Researcher: How does a nanobody grip a β-sheet surface that offers oily side chains alongside backbone groups in need of hydrogen bonds? That is the problem posed by this PD-(D/E)XK nuclease family protein from Liberibacter, whose sequence here may be a single domain.

The target: MFYKKHILVSGRIDQISISQKNIFIFEYKTHHHVPEEIECIPSSHIAQLSIYEKILKDSYPDKSLTCLLIYVSQPKIFIIPQDKLNKAFAEIETTIS

The starting nanobody: QVQLVESGGSLVQPGGSLRLSCAASGRTDSLLATGWFRQAPGKEREFVAAIILKVGLKNYADSAKGRFTLSRDNTKNTVYLQMNSLKPDDTAVYYCAAIAPGGYVGNKNFYDYWGQGTQVTVSS

The two are predicted to dock like this:
């Protein structure tokens, strides 16, 4: 059973899907310049997702999180690996400190 | 520790239809997406279609849009590719593949598990 829930309002229709065991974070980008590969994704897009994931992990520690980055113009669907989310969040923490 | 087995490849006339199956077994809970790729003789393996497991989001290559449809049997860990309006250019070995850690669903290099392939031949 899936639940859809809006957490962020600006610029998005669906940002999250919550079920009994899973959370899916959907980030839609309308940029005309679509990355060819996951390594080409702008760091700011990964950083944005890493923040959302951290907040949701704190609120739902027993659910599995999957982050999808979708560039709508082609479209391209990227499943962002956990190590990239972790690295991006650690870099944010380093910059703030 | 994941096995993928394709079935359903056959000889079919132009304009015909065919349904391929990809059955997954083993530790399938970690799989994030299932995709179909194909390889014609003398060509590189190319993306056909992928489905994000659990949410059902689908992505199709341009060559497949409007003619091919993905579906999933929630009870059997099986993904289907319904191929309609088949053309001679669709002749290839079709491979099922799956992603565990993530990546771009259209790039074969991010797929961790692969089936053995099933031959589809479209000829009059």
């Amino acid at each position: 059973m899936f639940y859809k829930k809006h957490i962020l309002v600006s610029g998005r229709i669906d940002q999250i899907s919550i079920s009994q065991k899973n959370i899916f974070i959907f980030e839609y980008k309308t940029h005309h310049h679509v990355p060819e590969e996951i390594e080409c994704i702008p760091s700011s897009h990964i950083a944005q997702l890493s923040i959302y994931e951290k907040i949701l992990k704190d609120s739902y520690p027993d659910k599995s999180l999957t982050c999808l980055l979708i560039y709508v113009s082609q479209p391209k669907i990227f499943i962002i690996p956990q190590d990239k989310l972790n690295k991006a969040f650690a870099e944010i923490e380093t910059t703030i400190s | 520790q994941v096995q993928l087995v394709e079935s359903g490849g056959s000889l079919v006339q132009p304009g015909g239809s065919l349904r391929l199956s990809c059955a997954a077994s083993g530790r399938t809970d970690s799989l994030l997406a299932t995709g179909w790729f194909r390889q014609a003789p003398g060509k590189e393996r190319e993306f056909v279609a992928a489905i994000i497991l659990k949410v059902g989001l689908k992505n199709y290559a341009d060559s497949a849009k409007g003619r091919f449809t993905l579906s999933r049997d929630n009870t059997k860990n099986t993904v289907y590719l319904q191929m309609n309006s088949l053309k001679p250019d669709d002749t290839a070995v079709y491979y099922c593949a799956a992603i565990a850690p993530g990546g771009y669903v259209g790039n074969k290099n991010f797929y961790d598990y692969w089936g053995q392939g099933t031959q589809v031949t479209v000829s009059s």

Modeller: All the structures and binding changes here are computed, with nothing measured at the bench. Numbering runs sequentially along each chain rather than by an antibody scheme. Each round alters the running best and is compared with it.

Researcher: Round one pairs two swaps in the binder's CDR3, G103D and F110I. G103 makes a backbone-to-backbone hydrogen bond with target I79, and F110 rests on target I38.

Modeller: Predicted affinity is far lower, so the starting design stays. The variant has no reliable binding pose. Aspartate might disturb the backbone pairing, or isoleucine might fit poorly, but this round cannot separate them.

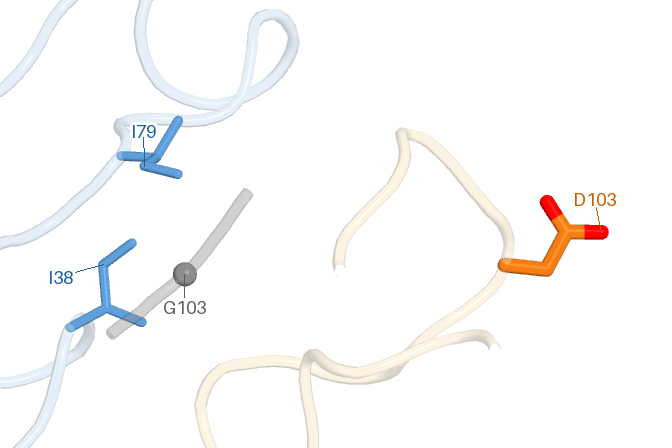
G103D laid onto the earlier design's pose near target I38 and I79, with the old side chain gray, the new one orange and target residues blue. In every panel, a dashed line is a polar contact in that particular model; the text follows the consensus of the predictions, so the two can differ.

Researcher: What about L32P in CDR1? The leucine lies against target I79.

Modeller: Predicted affinity is higher, making this the running best. Proline keeps that contact, while binder I99 now reaches I79 and binder N59 hydrogen-bonds to the backbone of target I77. A more compact nonpolar residue may let its neighbours settle closer.

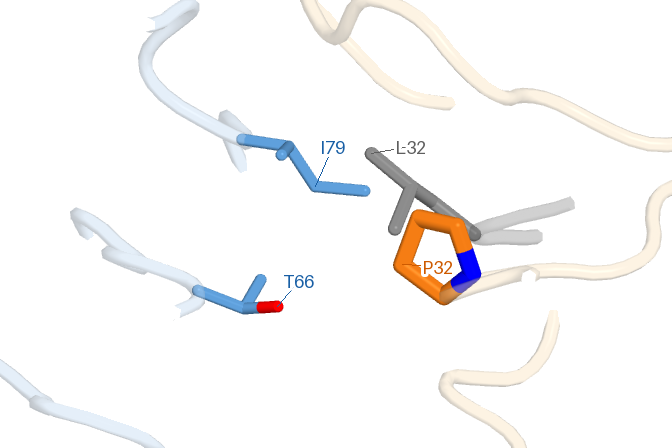
L32P with target T66 and I79.

Researcher: Next is L57F in CDR2, where the leucine currently touches target F26.

Modeller: That gives lower predicted affinity, and leucine stays. The ring meets target Y28 and I70 instead, and binder D29 and P32 pick up target N22 and T66. The extra bulk may shift the binder into a poorer fit despite those new contacts.

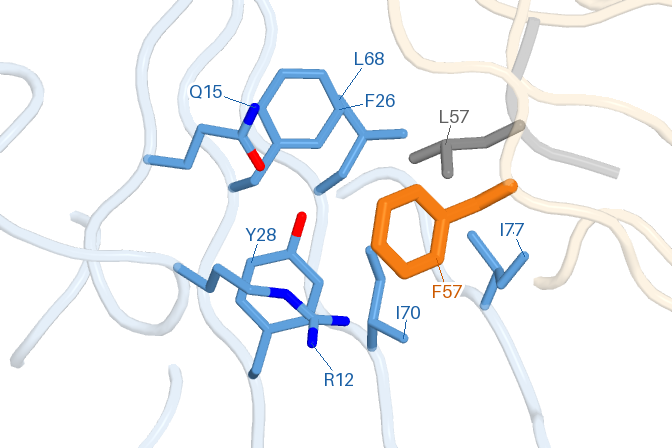
L57F among target residues including F26, Y28 and I70.

Researcher: And G103V alone, at the glycine bonded to target I79's backbone?

Modeller: Predicted affinity is much lower, so glycine remains. No trustworthy pose emerges. Glycine fits tight spaces and adopts backbone angles that other residues resist, and either property could matter here.

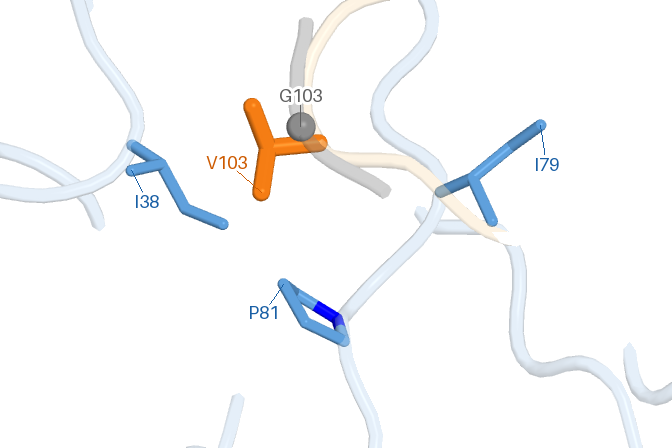
G103V with target I38, I79 and P81.

Researcher: P101K changes a CDR3 proline that only grazes target P81.

Modeller: The lysine version has higher predicted affinity and becomes the running best. It too only brushes P81, so the contacts don't explain the gain.

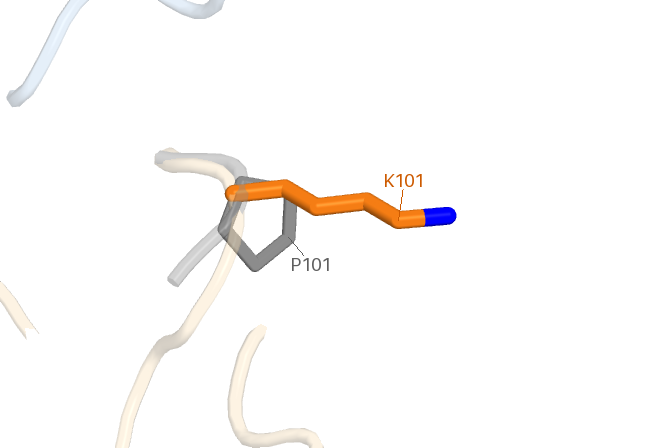
P101K, with no target residue close enough to draw.

Researcher: How does K58T fare? This CDR2 lysine has just a glancing contact with target I77.

Modeller: Predicted affinity is essentially unchanged, and the running best keeps lysine. Threonine is equally peripheral, which suggests that neither the length nor the charge contributes much here.

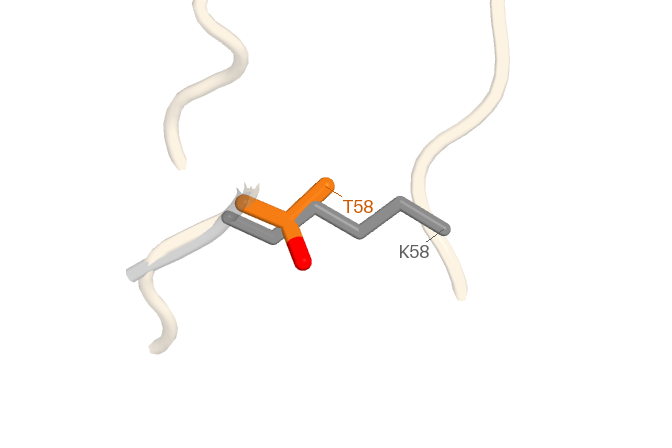
K58T, with no target residue near enough to show.

Researcher: I52L exchanges isomers in CDR2. The isoleucine nestles against target L68, I77 and I79.

Modeller: With leucine, predicted affinity is lower, so it is dropped. It touches the same residues, but binder L57 loses target I70, and binder K65 loses a hydrogen bond to the backbone of target Q74. Moving the branch point probably changes how the surrounding surface sits.

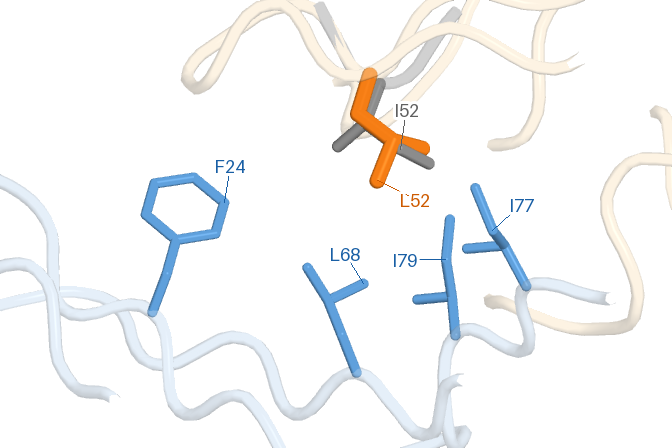
I52L with target F24, L68, I77 and I79.

Researcher: Now take P32V with A33G, both in CDR1. P32 sits on target I79, which A33 only skims.

Modeller: Predicted affinity is higher, and both swaps enter the running best. Valine maintains the I79 contact, while glycine has no consistent partner on the target. The loop may gain freedom to seat a compact nonpolar side chain, though neither swap can take the credit alone.

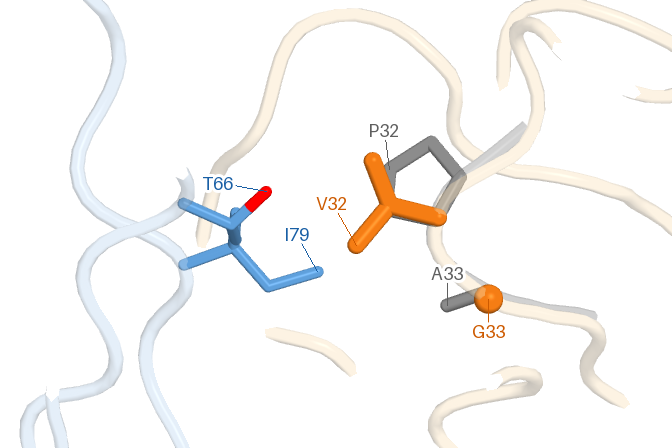
P32V and A33G with target T66 and I79.

Researcher: V55I adds a carbon to the CDR2 valine lying against target F24 and F26.

Modeller: The result is lower predicted affinity, and valine is retained. Isoleucine meets the same rings, so the contacts give no clear cause. Valine may already fill the available space.

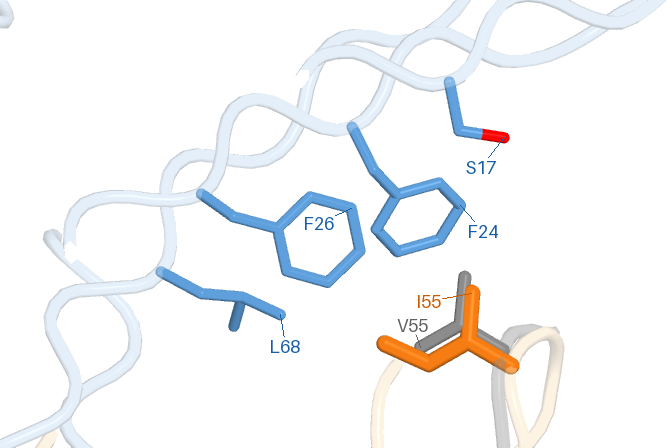
V55I with target S17, F24, F26 and L68.

Researcher: What happens with Y104K? That CDR3 tyrosine leans on target K76 and F78.

Modeller: Predicted affinity is far lower, and the swap is discarded. There is no dependable pose to inspect. Plausibly, lysine cannot replace the ring's broad surface, and its positive charge would be unwelcome beside K76.

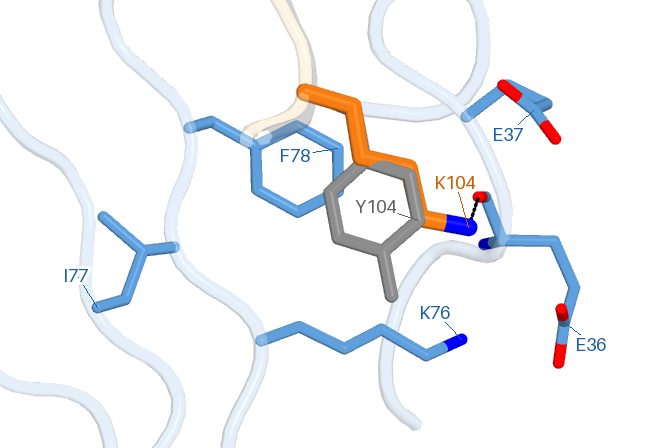
Y104K with target residues including K76 and F78.

Researcher: Consider V55A plus N59G in CDR2. V55 contacts target F24 and F26, and N59 now lies against target I77.

Modeller: Together they give much lower predicted affinity, so neither is kept. Alanine still reaches both rings, but glycine hardly meets I77. Trimming the side chains likely leaves the interface underfilled, with each swap's share unknown.

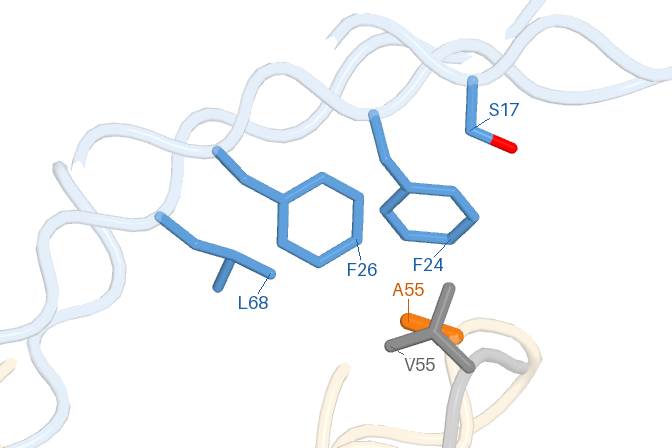
V55A with target S17, F24, F26 and L68.

Researcher: F110D puts an acid in place of the CDR3 phenylalanine resting on target I38.

Modeller: Predicted affinity is higher, and D110 joins the running best. Aspartate makes no lasting target contact, so the ring's contact appears dispensable, though the contacts don't explain the improvement. This also casts suspicion on G103D in round one, although F110I is never tested alone.

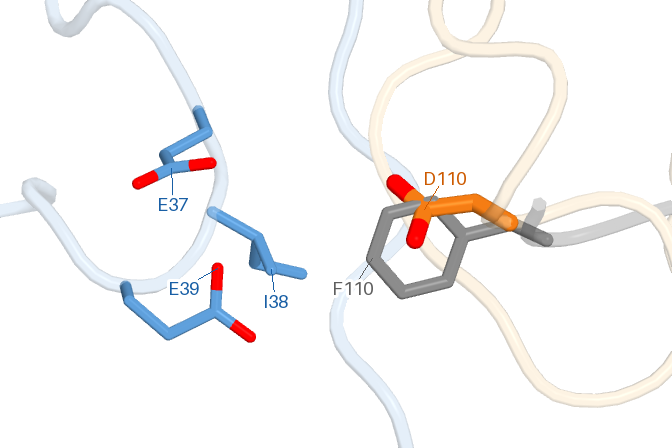
F110D with target E37, I38 and E39.

Researcher: Then V105A in CDR3? The valine pairs its backbone with target I77 and sets its side chain against I77 and I79.

Modeller: Far lower predicted affinity follows, so valine stays. Alanine scarcely reaches I77, and the backbone bond is gone. Binder L57 and N59 also lose target I70 and I77, respectively. Valine favors strand geometry and covers nonpolar surface, so it probably supports both the pairing and the nearby packing.

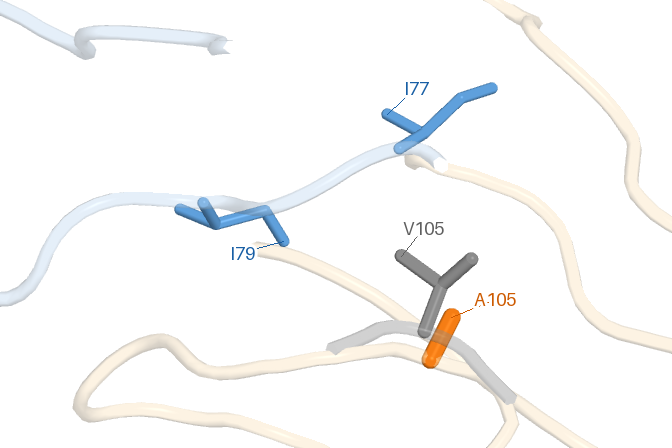
V105A with target I77 and I79.

Researcher: I99W enlarges a CDR3 residue that touches target I79.

Modeller: Predicted affinity is much lower, leaving the running best as it is. Tryptophan still contacts I79, but binder I52, L57 and V105 lose target I77, I70 and I79, respectively. The large ring seems to wedge the surfaces apart.

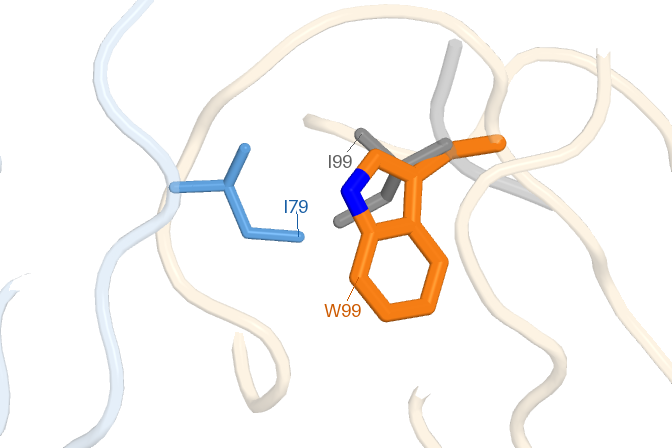
I99W with target I79.

Researcher: How about V32N, at the CDR1 valine next to target I79?

Modeller: Here predicted affinity is lower, and valine holds its place. Asparagine keeps the I79 contact and adds a hydrogen bond to target T66. That bond may not repay the cost of stripping water from an amide beside an oily side chain.

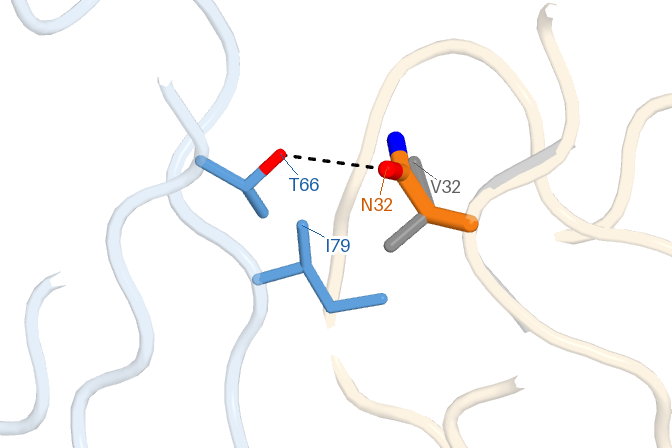
V32N with target T66 and I79.

Researcher: K58W comes with Y104I. Binder K58 just brushes target I77, while Y104 lies on target K76 and F78.

Modeller: This pair has far lower predicted affinity and is set aside. Tryptophan finds no stable contact. Isoleucine touches target E37, K76 and F78, while binder I52 loses target I77 and binder L57 loses target I70. Removing the tyrosine ring is a plausible cause, given Y104K, but tryptophan may contribute.

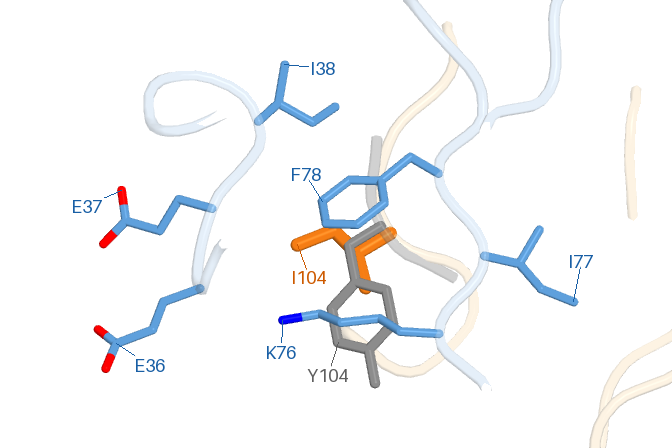
Y104I with target residues including E37, K76 and F78.

Researcher: What does G103E do to the backbone partner of target I79?

Modeller: Predicted affinity is far lower, so glycine stays. No credible pose is found. Since neutral valine fares similarly, charge alone is unlikely to be the explanation.

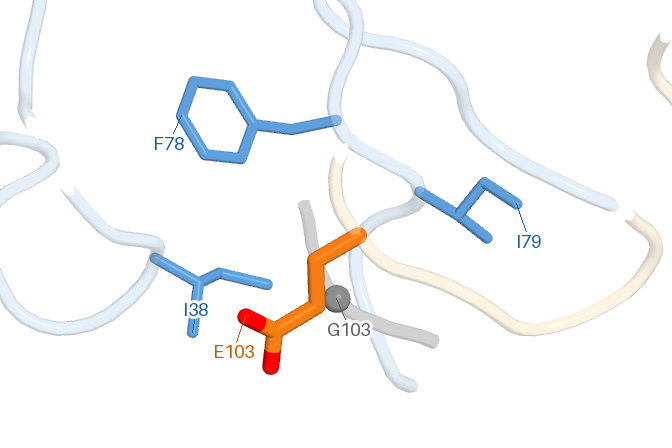
G103E with target I38, F78 and I79.

Researcher: Now V55L with Y104F. Binder V55 meets target F24 and F26, and Y104 meets target K76 and F78.

Modeller: The combination shows lower predicted affinity and is not carried forward. Both new residues keep those partners, but binder I52 loses target L68. Leucine may crowd CDR2, or the tyrosine hydroxyl may matter. The loss is milder than in the rounds that remove the ring at 104, hinting that it is useful.

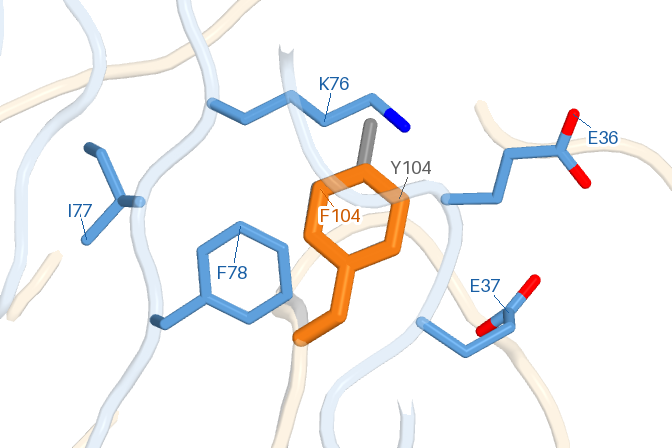
Y104F with target residues including K76 and F78.

Researcher: And G103W, replacing the glycine that hydrogen-bonds to target I79?

Modeller: Predicted affinity is much lower, and the running best stands. The pose is again uncertain. Acidic, branched and aromatic replacements all behave alike, suggesting a need for glycine's small size or backbone freedom.

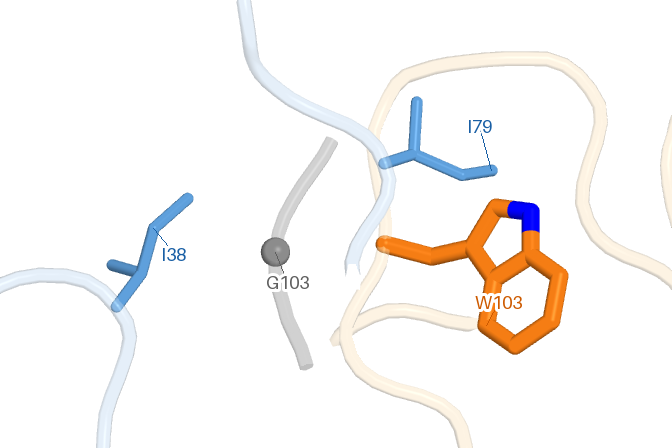
G103W with target I38 and I79.

Researcher: Which design comes out best overall?

Modeller: The one from round twelve, carrying L32V, A33G, P101K and F110D relative to the start. Its predicted affinity is far higher than the starting design's, and its interface is modelled with confidence.

Its sequence: QVQLVESGGSLVQPGGSLRLSCAASGRTDSLVGTGWFRQAPGKEREFVAAIILKVGLKNYADSAKGRFTLSRDNTKNTVYLQMNSLKPDDTAVYYCAAIAKGGYVGNKNDYDYWGQGTQVTVSS

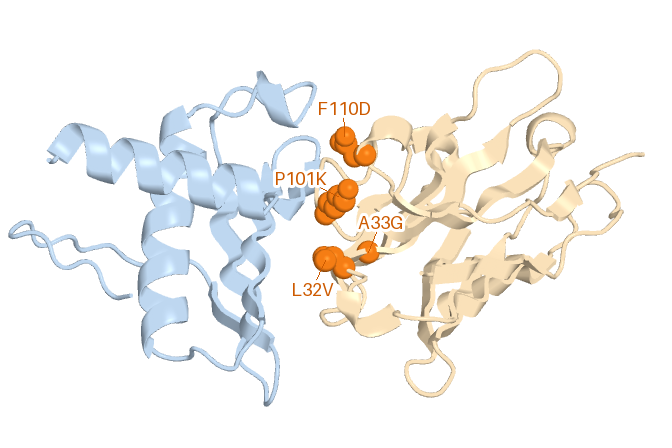
The whole final complex, with the target pale blue, the binder pale orange and the side chains that differ from the start as orange spheres.

Researcher: So what does this target want from a binder?

Modeller: The predictions favor a CDR3 that pairs with the target strand through backbone hydrogen bonds, from binder G103 to target I79 and from binder V105 to target I77. They favor glycine at 103, valine at 105 and an aromatic ring between them, preferably tyrosine, against target K76 and F78.

Around that pairing, they favor closely fitted aliphatic side chains. Binder V32 and I99 cover target I79, I52 spans target L68, I77 and I79, V55 meets target F24 and F26, and L57 meets target I70 and I77. Binder K54 and N59 complete the surface, against target N22 and F24 and target I77, respectively. Outside this core, charged residues suit binder positions 101 and 110, and 58 accepts lysine or threonine.

The predictions argue against replacing the binder's G103, adding bulk at 55, 57 or 99, changing the branching at 52, shrinking 105, or putting a polar amide at 32. An extra contact or hydrogen bond is no guarantee of higher predicted affinity, because this site appears to reward the fit of the whole nonpolar patch.